The target is a tail assembly chaperone from Actinomadura, or possibly one domain of it; proteins of this family help build the tails of phages and phage-like particles.

Target sequence: MATLSFADLKAKAEQAEKEMGLSFIAKDGKELLLRPLLHLSKTELKNALAHVSVIENDDNDFETRLEAVDQMLVVAADRKDAMRKSLADLPTDARMEIFKAWMEAAQGPEASDSTS

The site lies mostly on helices. A greasy patch, formed by the target's Val52, Ile55, Phe62, Leu66, Met96, Phe99 and Met103, sits beside polar and charged groups: Glu56, Asp58, Asp59, Arg65, Lys100, Glu104 and Gln107. The binder is a nanobody, a single antibody domain that reaches its target mainly through three loops, CDR1 to CDR3. Residues are numbered sequentially along each chain, not by an antibody scheme.

Starting nanobody: QVQLQESGGGLVQAGGSLRLSCAASERILSFNRIGWFRQGPGKEREFAAAITMLSGRTYYADSVKGRFTISRDNDKNTVYLQMNSLKPDDTAVYYCAAKPFLSGGKYYKPEAYAYWGQGTQVTVSS

Predicted starting complex, target first:
């Protein structure tokens, strides 16, 4: 017989969020957390998945797909205005770099260990 | 500089199976899609399968649908092509290719892919 506790599940989720999320120092000089997709609220996850569909649609142009990348980062951020303001002042390659780092954080540290 | 290396090719009898691997020198999540293309004797390079790195959505040419399965292992930076129920018409050099992140172009067109492996030979005898 298995028993689950809401409190235990919430504590595990909060710990996993910190371990698998990406810490980003925003434009205001303060930290924010880009949370993993599975730690987003139901509404946030639905919005993020809609943006994934935009990114993956070959018929959308680069700018449309890049805007969807920005929106996913804002959805994932625990300080959304700070994220939005940071993205507004960053060039394309920097915004893409944040997104790729966020995706890689969810995979864990072993996948990033390489010998140059 | 992105490098892709295929392995797993060989000679197999019709009805047999092979599993191809494509190892990437960078994390595969840095690409929009990774695909497999093939070029048979005297033929143009043609699309076989692709996987979208963000969602994991897969695409297959009609000629291989139901027989080939593309998959990925992000921890190993590797994409696989499981080929079952092989036919002599599947004989070809199989190439792994990757699309840069957010790049345009259709998943089934070779010109949409910026990075290519050297290829691995698959020969299916009757």
């Amino acid at each position: 017989m298995a028993t689950l506790s809401f409190a235990d599940l919430k504590a595990k989720a909060e710990q996993a969020e910190k371990e698998m999320g990406l810490s980003f120092i925003a434009k205001d000089g303060k930290e924010l957390l880009l949370r993993p997709l599975l730690h987003l609220s139901k509404t946030e996850l639905k919005n993020a998945l809609a943006h994934v569909s935009v990114i993956e649609n070959d018929d959308n142009d680069f700018e449309t797909r890049l805007e969807a990348v920005d929106q996913m980062l804002v959805v994932a951020a625990d300080r959304k205005d700070a994220m939005r303001k940071s993205l507004a002042d960053l060039p394309t390659d920097a915004r893409m770099e944040i997104f790729k780092a966020w995706m890689e954080a969810a995979q864990g540290p072993e996948a990033s260990d390489s010998t140059s | 500089q992105v490098q892709l290396q295929e392995s797993g090719g060989g000679l197999v009898q019709a009805g047999g199976s092979l599993r191809l691997s494509c190892a990437a020198s960078e994390r595969i999540l840095s690409f929009n899609r990774i695909g497999w293309f093939r070029q048979g004797p005297g033929k143009e390079r043609e699309f076989a399968a692709a996987i979208t790195m963000l969602s994991g959505r897969t695409y297959y040419a009609d000629s291989v649908k139901g027989r080939f399965t593309i998959s990925r292992d992000n921890d190993k930076n590797t994409v696989y092509l499981q080929m079952n129920s092989l036919k002599p018409d599947d004989t070809a050099v199989y190439y792994c290719a990757a699309k840069p992140f957010l790049s345009g172009g259709k998943y089934y067109k070779p010109e949409a892919y910026a990075y290519w492996g050297q290829g691995t030979q698959v020969t299916v005898s009757s």

In the starting model, the binder's Leu54, Phe101 and Leu102 cover the greasy patch. Its Arg27 pairs with the target's Glu104, its Arg33 with Asp58 and its Lys106 with Asp59, while Ser55 hydrogen-bonds to Glu56. Structures and outcomes alike are computed by a predictive model, not measured, so whether any of these designs really binds is unknown.

The first candidate carries F101Y, a substitution in CDR3. It is predicted to bind better than the start and becomes the running best. Phe101 lies against the target's Met96, Phe99, Lys100 and Met103; Tyr101 keeps Met96 and Phe99, adds Ile55 and gives up the other two. Nearby, the binder's Asn32 gains a hydrogen bond to the backbone of Ile55. A likely reason is that tyrosine keeps the aromatic ring while its hydroxyl suits the patch's polar edge.

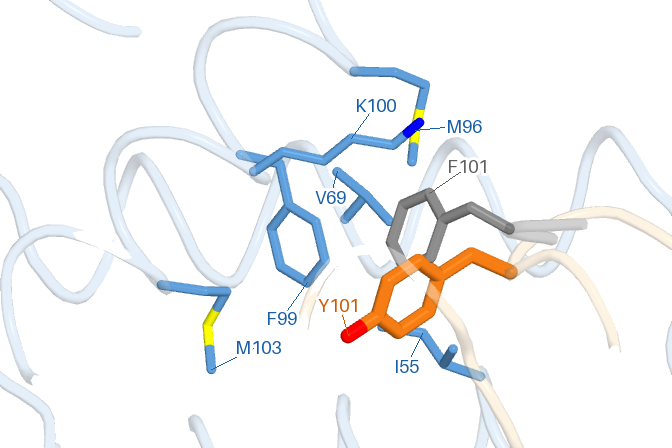
Close-up of F101Y, with the old side chain in gray, the new one in orange and the target's residues, among them Met96, Phe99 and Lys100, in blue. These views use one predicted model apiece and draw its polar contacts as dashes; the text counts only contacts that most of the models share.

The next candidate combines L29V/N32L, both in CDR1. By the score it is superior to the running best, and it takes over that role. Val29 keeps the contacts of Leu29 with the target's Met103 and Gln107 and adds Glu104. Asn32 gives up its hydrogen bond to the backbone of Ile55, and Leu32 rests against Glu56 instead. Perhaps nonpolar side chains simply pay less to leave water here, but the two changes arrive together and neither can be credited alone.

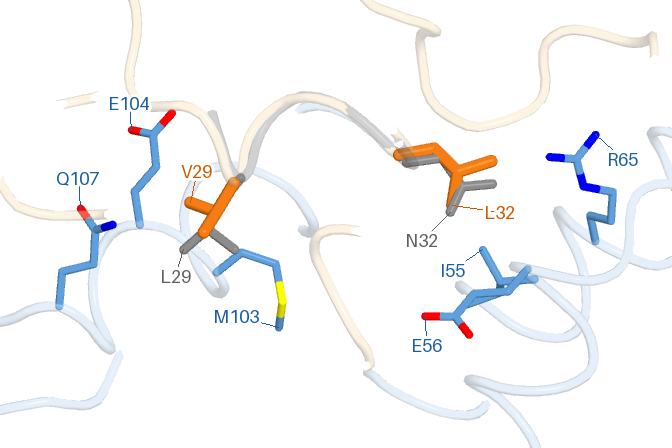
Close-up of L29V/N32L, with the target's Glu56, Met103, Glu104 and Gln107 among the residues drawn.

S30N/S103G pairs a CDR1 substitution with one in CDR3. The candidate scores level with the running best, which stays in place. Asn30 retains the hydrogen bond that Ser30 makes to the target's Glu104 and also touches Lys100. At position 103 the bond to Arg65 comes from the binder's backbone, so it survives the loss of the serine side chain. That conservation probably explains the even result.

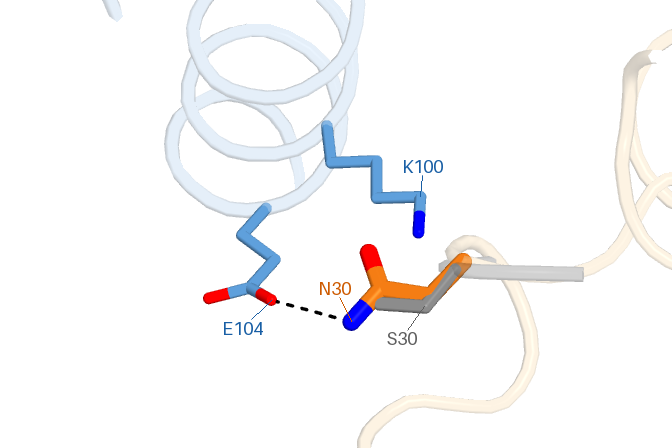
Close-up of S30N, with the target's Lys100 and Glu104.

T52V/G105D changes one residue in CDR2 and one in CDR3. This candidate is predicted to bind far worse, and the running best is kept. Val52 still lies against the target's Glu56, as Thr52 does, and position 105 stays at the fringe near Asp58 with either residue. The listed contacts therefore hardly account for so large a drop. One plausible cause is the new negative charge of Asp105 close to an acidic stretch of the target, though the lost threonine hydroxyl could matter as well.

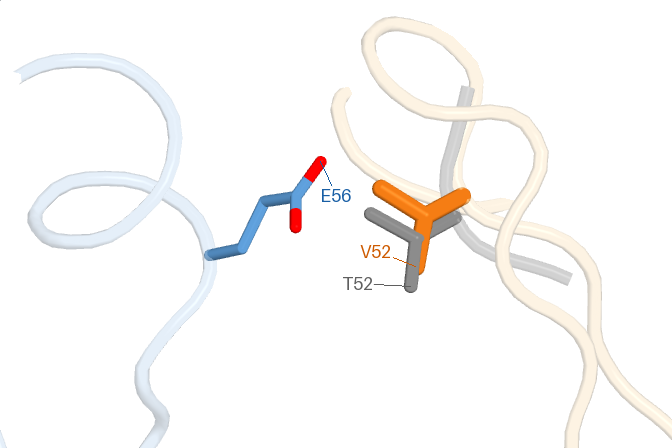
Close-up of T52V, with the target's Glu56.

R27H/K106R alters two basic residues, one in CDR1 and one in CDR3. The prediction shows no real difference, so nothing is carried forward. His27 keeps contact with the target's Glu104 but loses Gln107, including the hydrogen bond Arg27 makes to it. Arg106 holds the same salt bridge to Asp59 as Lys106. The preserved positive charge at 106 likely helps keep the candidate level.

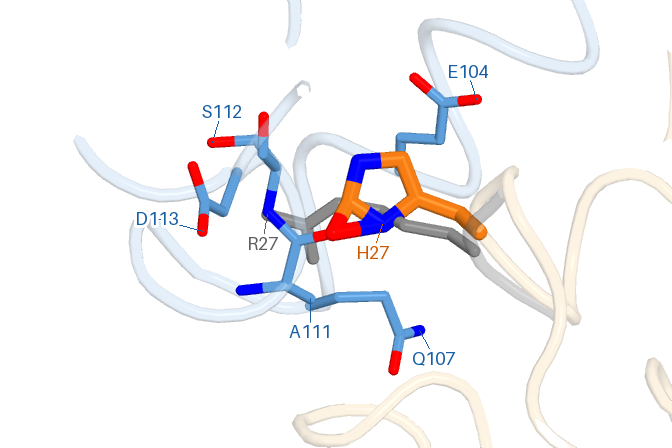
Close-up of R27H, with the target's Glu104 and Gln107 among the residues drawn.

L32I/G104S touches CDR1 and CDR3. It comes out even with the running best, which remains unchanged. Ile32 covers the target's Glu56 just as Leu32 does, and Ser104, like Gly104, only grazes Arg65. Leu54 picks up contact with Glu56, while Arg27 drops its hydrogen bond to Gln107. Leucine and isoleucine are equal in size and similarly greasy, which fits the small effect.

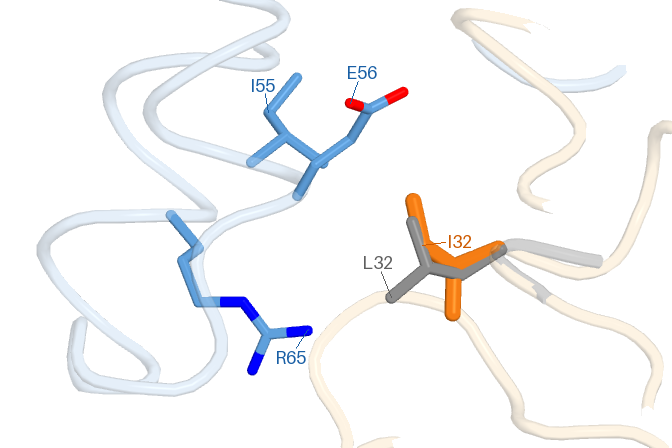
Close-up of L32I, with the target's Ile55, Glu56 and Arg65.

E111S is a single substitution late in CDR3. Its score is indistinguishable from that of the running best, and the design stays as it is. Neither Glu111 nor Ser111 has a lasting contact with the target, so removing this charge presumably has little to act on. The one listed shift is elsewhere: the binder's Arg27 loses its hydrogen bond to the target's Gln107.

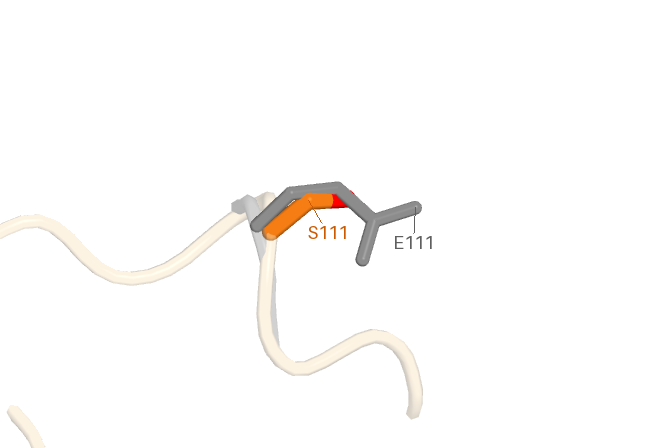
Close-up of E111S, where no target residue is close enough to be drawn.

L54Y/Y101H replaces two residues that face the greasy patch, one from CDR2 and one from CDR3. The candidate comes out far behind in the prediction and is set aside. Leu54 fills a pocket lined by the target's Val52, Ile55, Phe99 and Met103; Tyr54 keeps only Val52 and Met103. His101 still meets Met96 and Phe99 and gains Lys100, but loses Ile55. The bulkier, more polar Tyr54 probably fits the pocket less well, although His101 may share the blame.

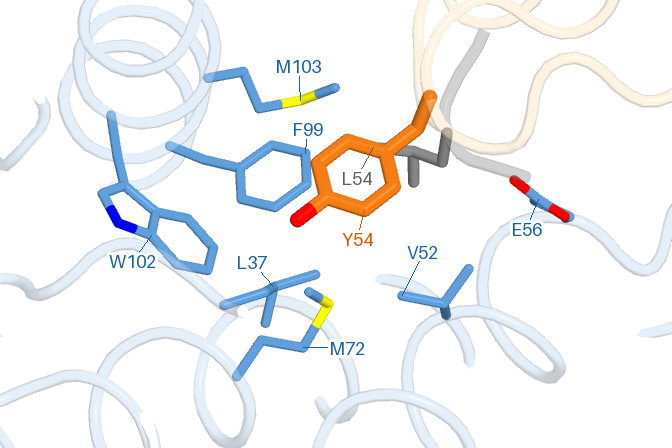
Close-up of L54Y, with the target's Val52, Phe99 and Met103 among the residues drawn.

S55H/L102I again joins CDR2 with CDR3. By the score it is far inferior, and the running best holds. His55 preserves both hydrogen bonds to the target's Glu56 and adds contact with Val52, yet neighboring Leu54 loses Phe99 and Met103. Ile102 trades Leu66 for Val69 while keeping Phe62, Arg65 and Met96. A larger side chain at 55 may push Leu54 out of place; the share due to L102I is unknown.

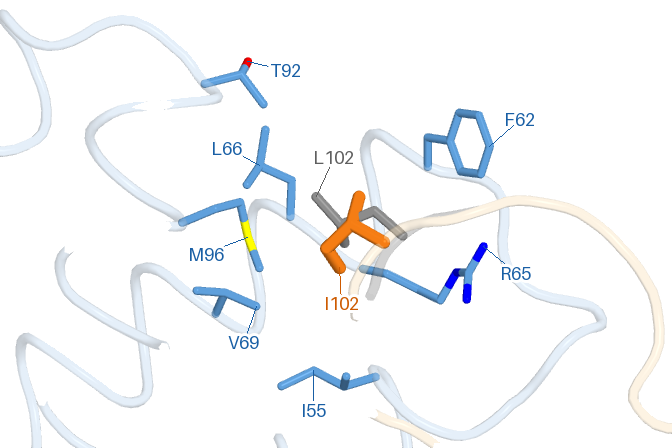
Close-up of L102I, with the target's Phe62, Arg65, Leu66, Val69 and Met96 among the residues drawn.

L32M returns to CDR1, this time alone. It scores neither above nor below the running best to any meaningful degree, so Leu32 stays. Met32 rests on the target's Glu56, the same contact Leu32 makes. Both side chains are nonpolar and of similar bulk, a likely reason for the match.

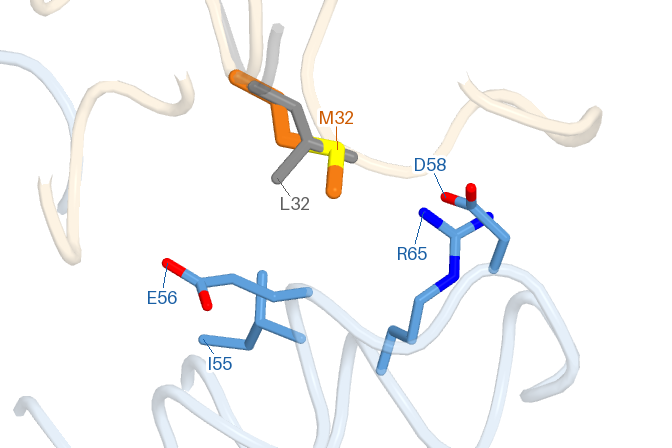
Close-up of L32M, with the target's Ile55, Glu56, Asp58 and Arg65.

R33A/K99R removes a basic side chain from CDR1 and exchanges one for another in CDR3. The candidate is predicted to bind better and becomes the new running best. Arg33 has a salt bridge to the target's Asp58 and a hydrogen bond to the backbone of Glu56; Ala33 has no lasting contact. Arg99 keeps the salt bridge that Lys99 makes to Asp58, and remains near the like-charged Arg65. Around them, Thr52 gains a hydrogen bond to Glu56, Tyr107 gains one to the backbone of Glu56, and Lys106 now touches Asp58. Removing a bulky arginine may make room for these contacts, but the gain belongs to the pair.

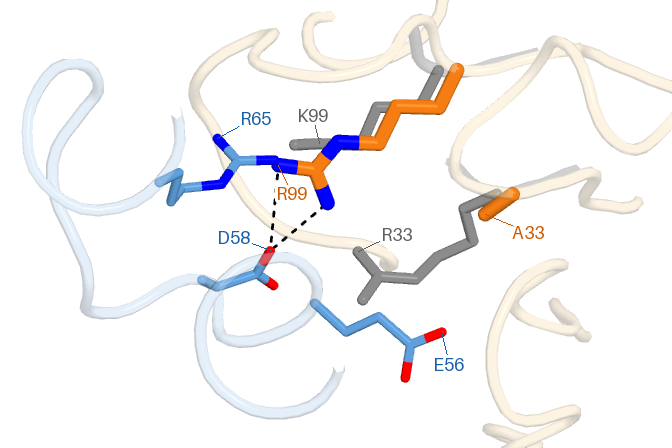
Close-up of R33A/K99R, with the target's Glu56, Asp58 and Arg65.

R57K/S103A is built on that new design, with one substitution in CDR2 and one in CDR3. The outcome is a tie, and neither change is adopted. Lys57 skirts the target's Glu56 as lightly as Arg57 does, with the same positive charge. Ala103 keeps the backbone hydrogen bond to Arg65, which does not depend on the serine side chain.

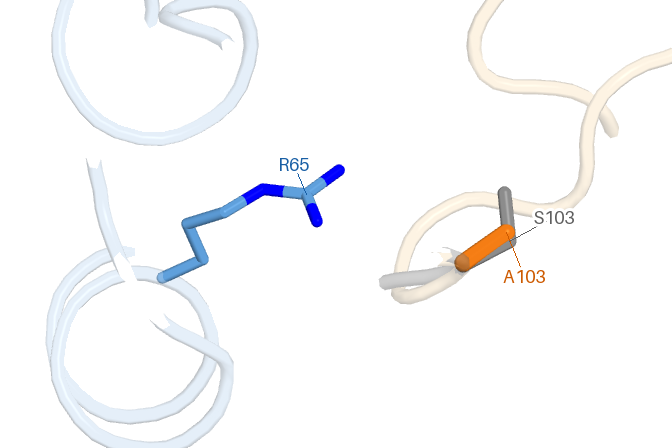
Close-up of S103A from the R57K/S103A candidate, with the target's Arg65.

E111S is now tried by itself on the updated running best. The candidate performs on a par with it, and Glu111 is retained. As in the earlier background, neither residue makes a steady contact with the target. Distance from the interface remains the simplest explanation.

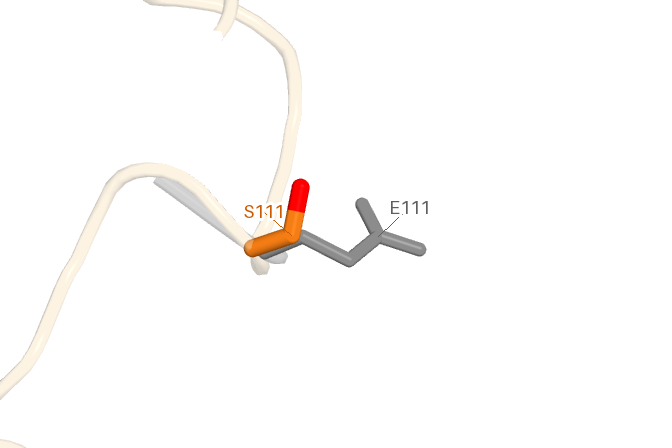
Close-up of E111S in the updated design, with no target residue near enough to be drawn.

S103A/E111S puts two CDR3 substitutions together. Once more the prediction separates the candidate from the running best by nothing of note, and the latter stands. Ala103 still bonds through its backbone to the target's Arg65, and Ser111 is as detached as Glu111. With the listed contacts unchanged, an even result is unsurprising.

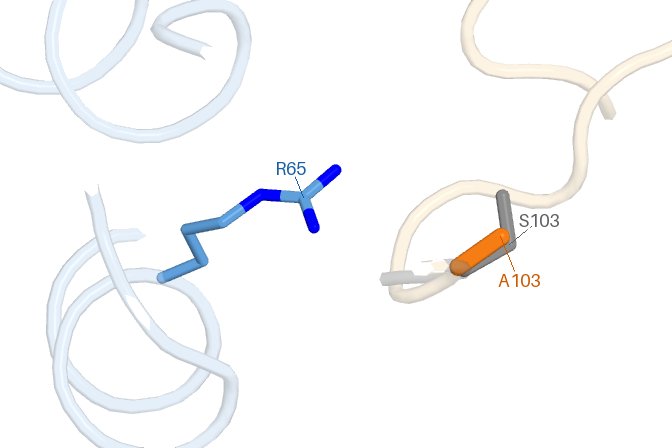
Close-up of S103A from the S103A/E111S candidate, with the target's Arg65.

S55D/Y101L changes a CDR2 residue and a CDR3 residue. It scores far below the running best, which is left untouched. Asp55 keeps its backbone hydrogen bond to the target's Glu56 but loses the other one Ser55 makes, and places a negative charge beside that glutamate. Leu101 stays on Met96 and Phe99 but lets go of Lys100, and the binder's Tyr107 no longer packs against Glu56. Repulsion between the two acids is a probable contributor, alongside the loss of the aromatic ring at 101; the pair does not show which weighs more.

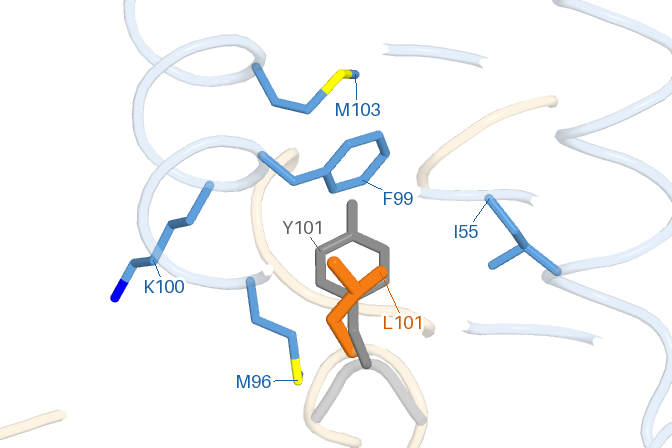
Close-up of Y101L, with the target's Ile55, Met96, Phe99, Lys100 and Met103.

S103A, finally, stands alone in CDR3. It is rated equal to the running best, so Ser103 remains. The backbone hydrogen bond to the target's Arg65 persists with alanine, which suggests the serine hydroxyl adds little. The binder's Arg27 also gains a salt bridge to the target's Glu110, without a visible benefit in the ranking.

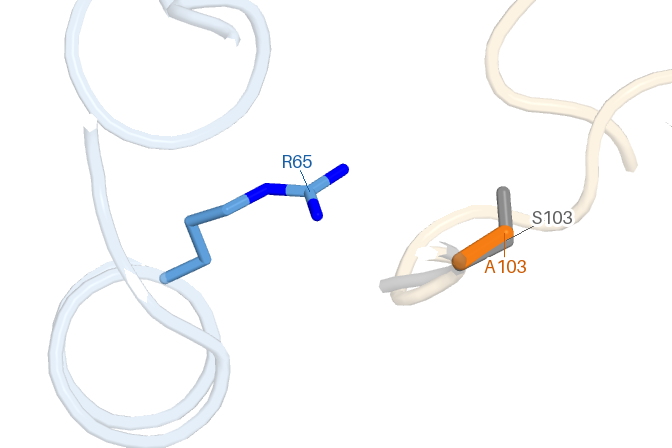
Close-up of S103A as a single substitution, with the target's Arg65.

The best design overall is therefore the one with R33A/K99R added to F101Y and L29V/N32L. It is predicted to bind far better than the start, and its modelled interface is confident.

Final nanobody: QVQLQESGGGLVQAGGSLRLSCAASERIVSFLAIGWFRQGPGKEREFAAAITMLSGRTYYADSVKGRFTISRDNDKNTVYLQMNSLKPDDTAVYYCAARPYLSGGKYYKPEAYAYWGQGTQVTVSS

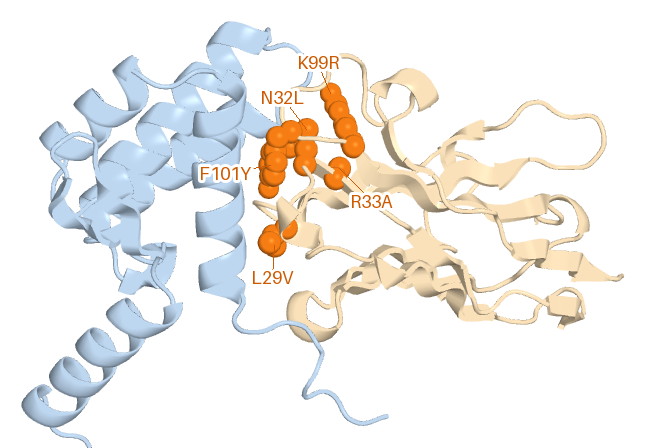
The whole final complex, with the target in pale blue, the binder in pale orange and the side chains that differ from the start as orange spheres.

What this target wants, as far as the predictions go, is a greasy core with well-placed charges around it. The core is carried by the binder's Leu54, Tyr101 and Leu102, set against the target's Val52, Ile55, Phe62, Leu66, Met96, Phe99 and Met103. At 101 the predictions favor tyrosine over phenylalanine, the one gain seen in isolation; histidine and leucine there appear only in candidates that fall far behind, each with a second change. Leucine is the safer choice at 54 and 102, with the same caution about paired substitutions.

Around the target's Glu56, position 55 favors a small, uncharged residue such as serine: histidine and aspartate both occur in much weaker candidates, though never alone. Threonine at 52 is worth keeping, and an acid at 105 is best avoided, since one or both of those changes carries a large penalty. At 32, a nonpolar side chain seems to suffice, with leucine, isoleucine and methionine about equal.

Basic residues at 99 and 106 suit the target's Asp58 and Asp59, and lysine or arginine appears to serve at 106. Arginine at 33 looks dispensable when 99 is arginine. At 103 the backbone does the work, so serine and alanine are interchangeable, and glycine seems to be as well. Position 111 is free to change from glutamate to serine, but offers little to gain.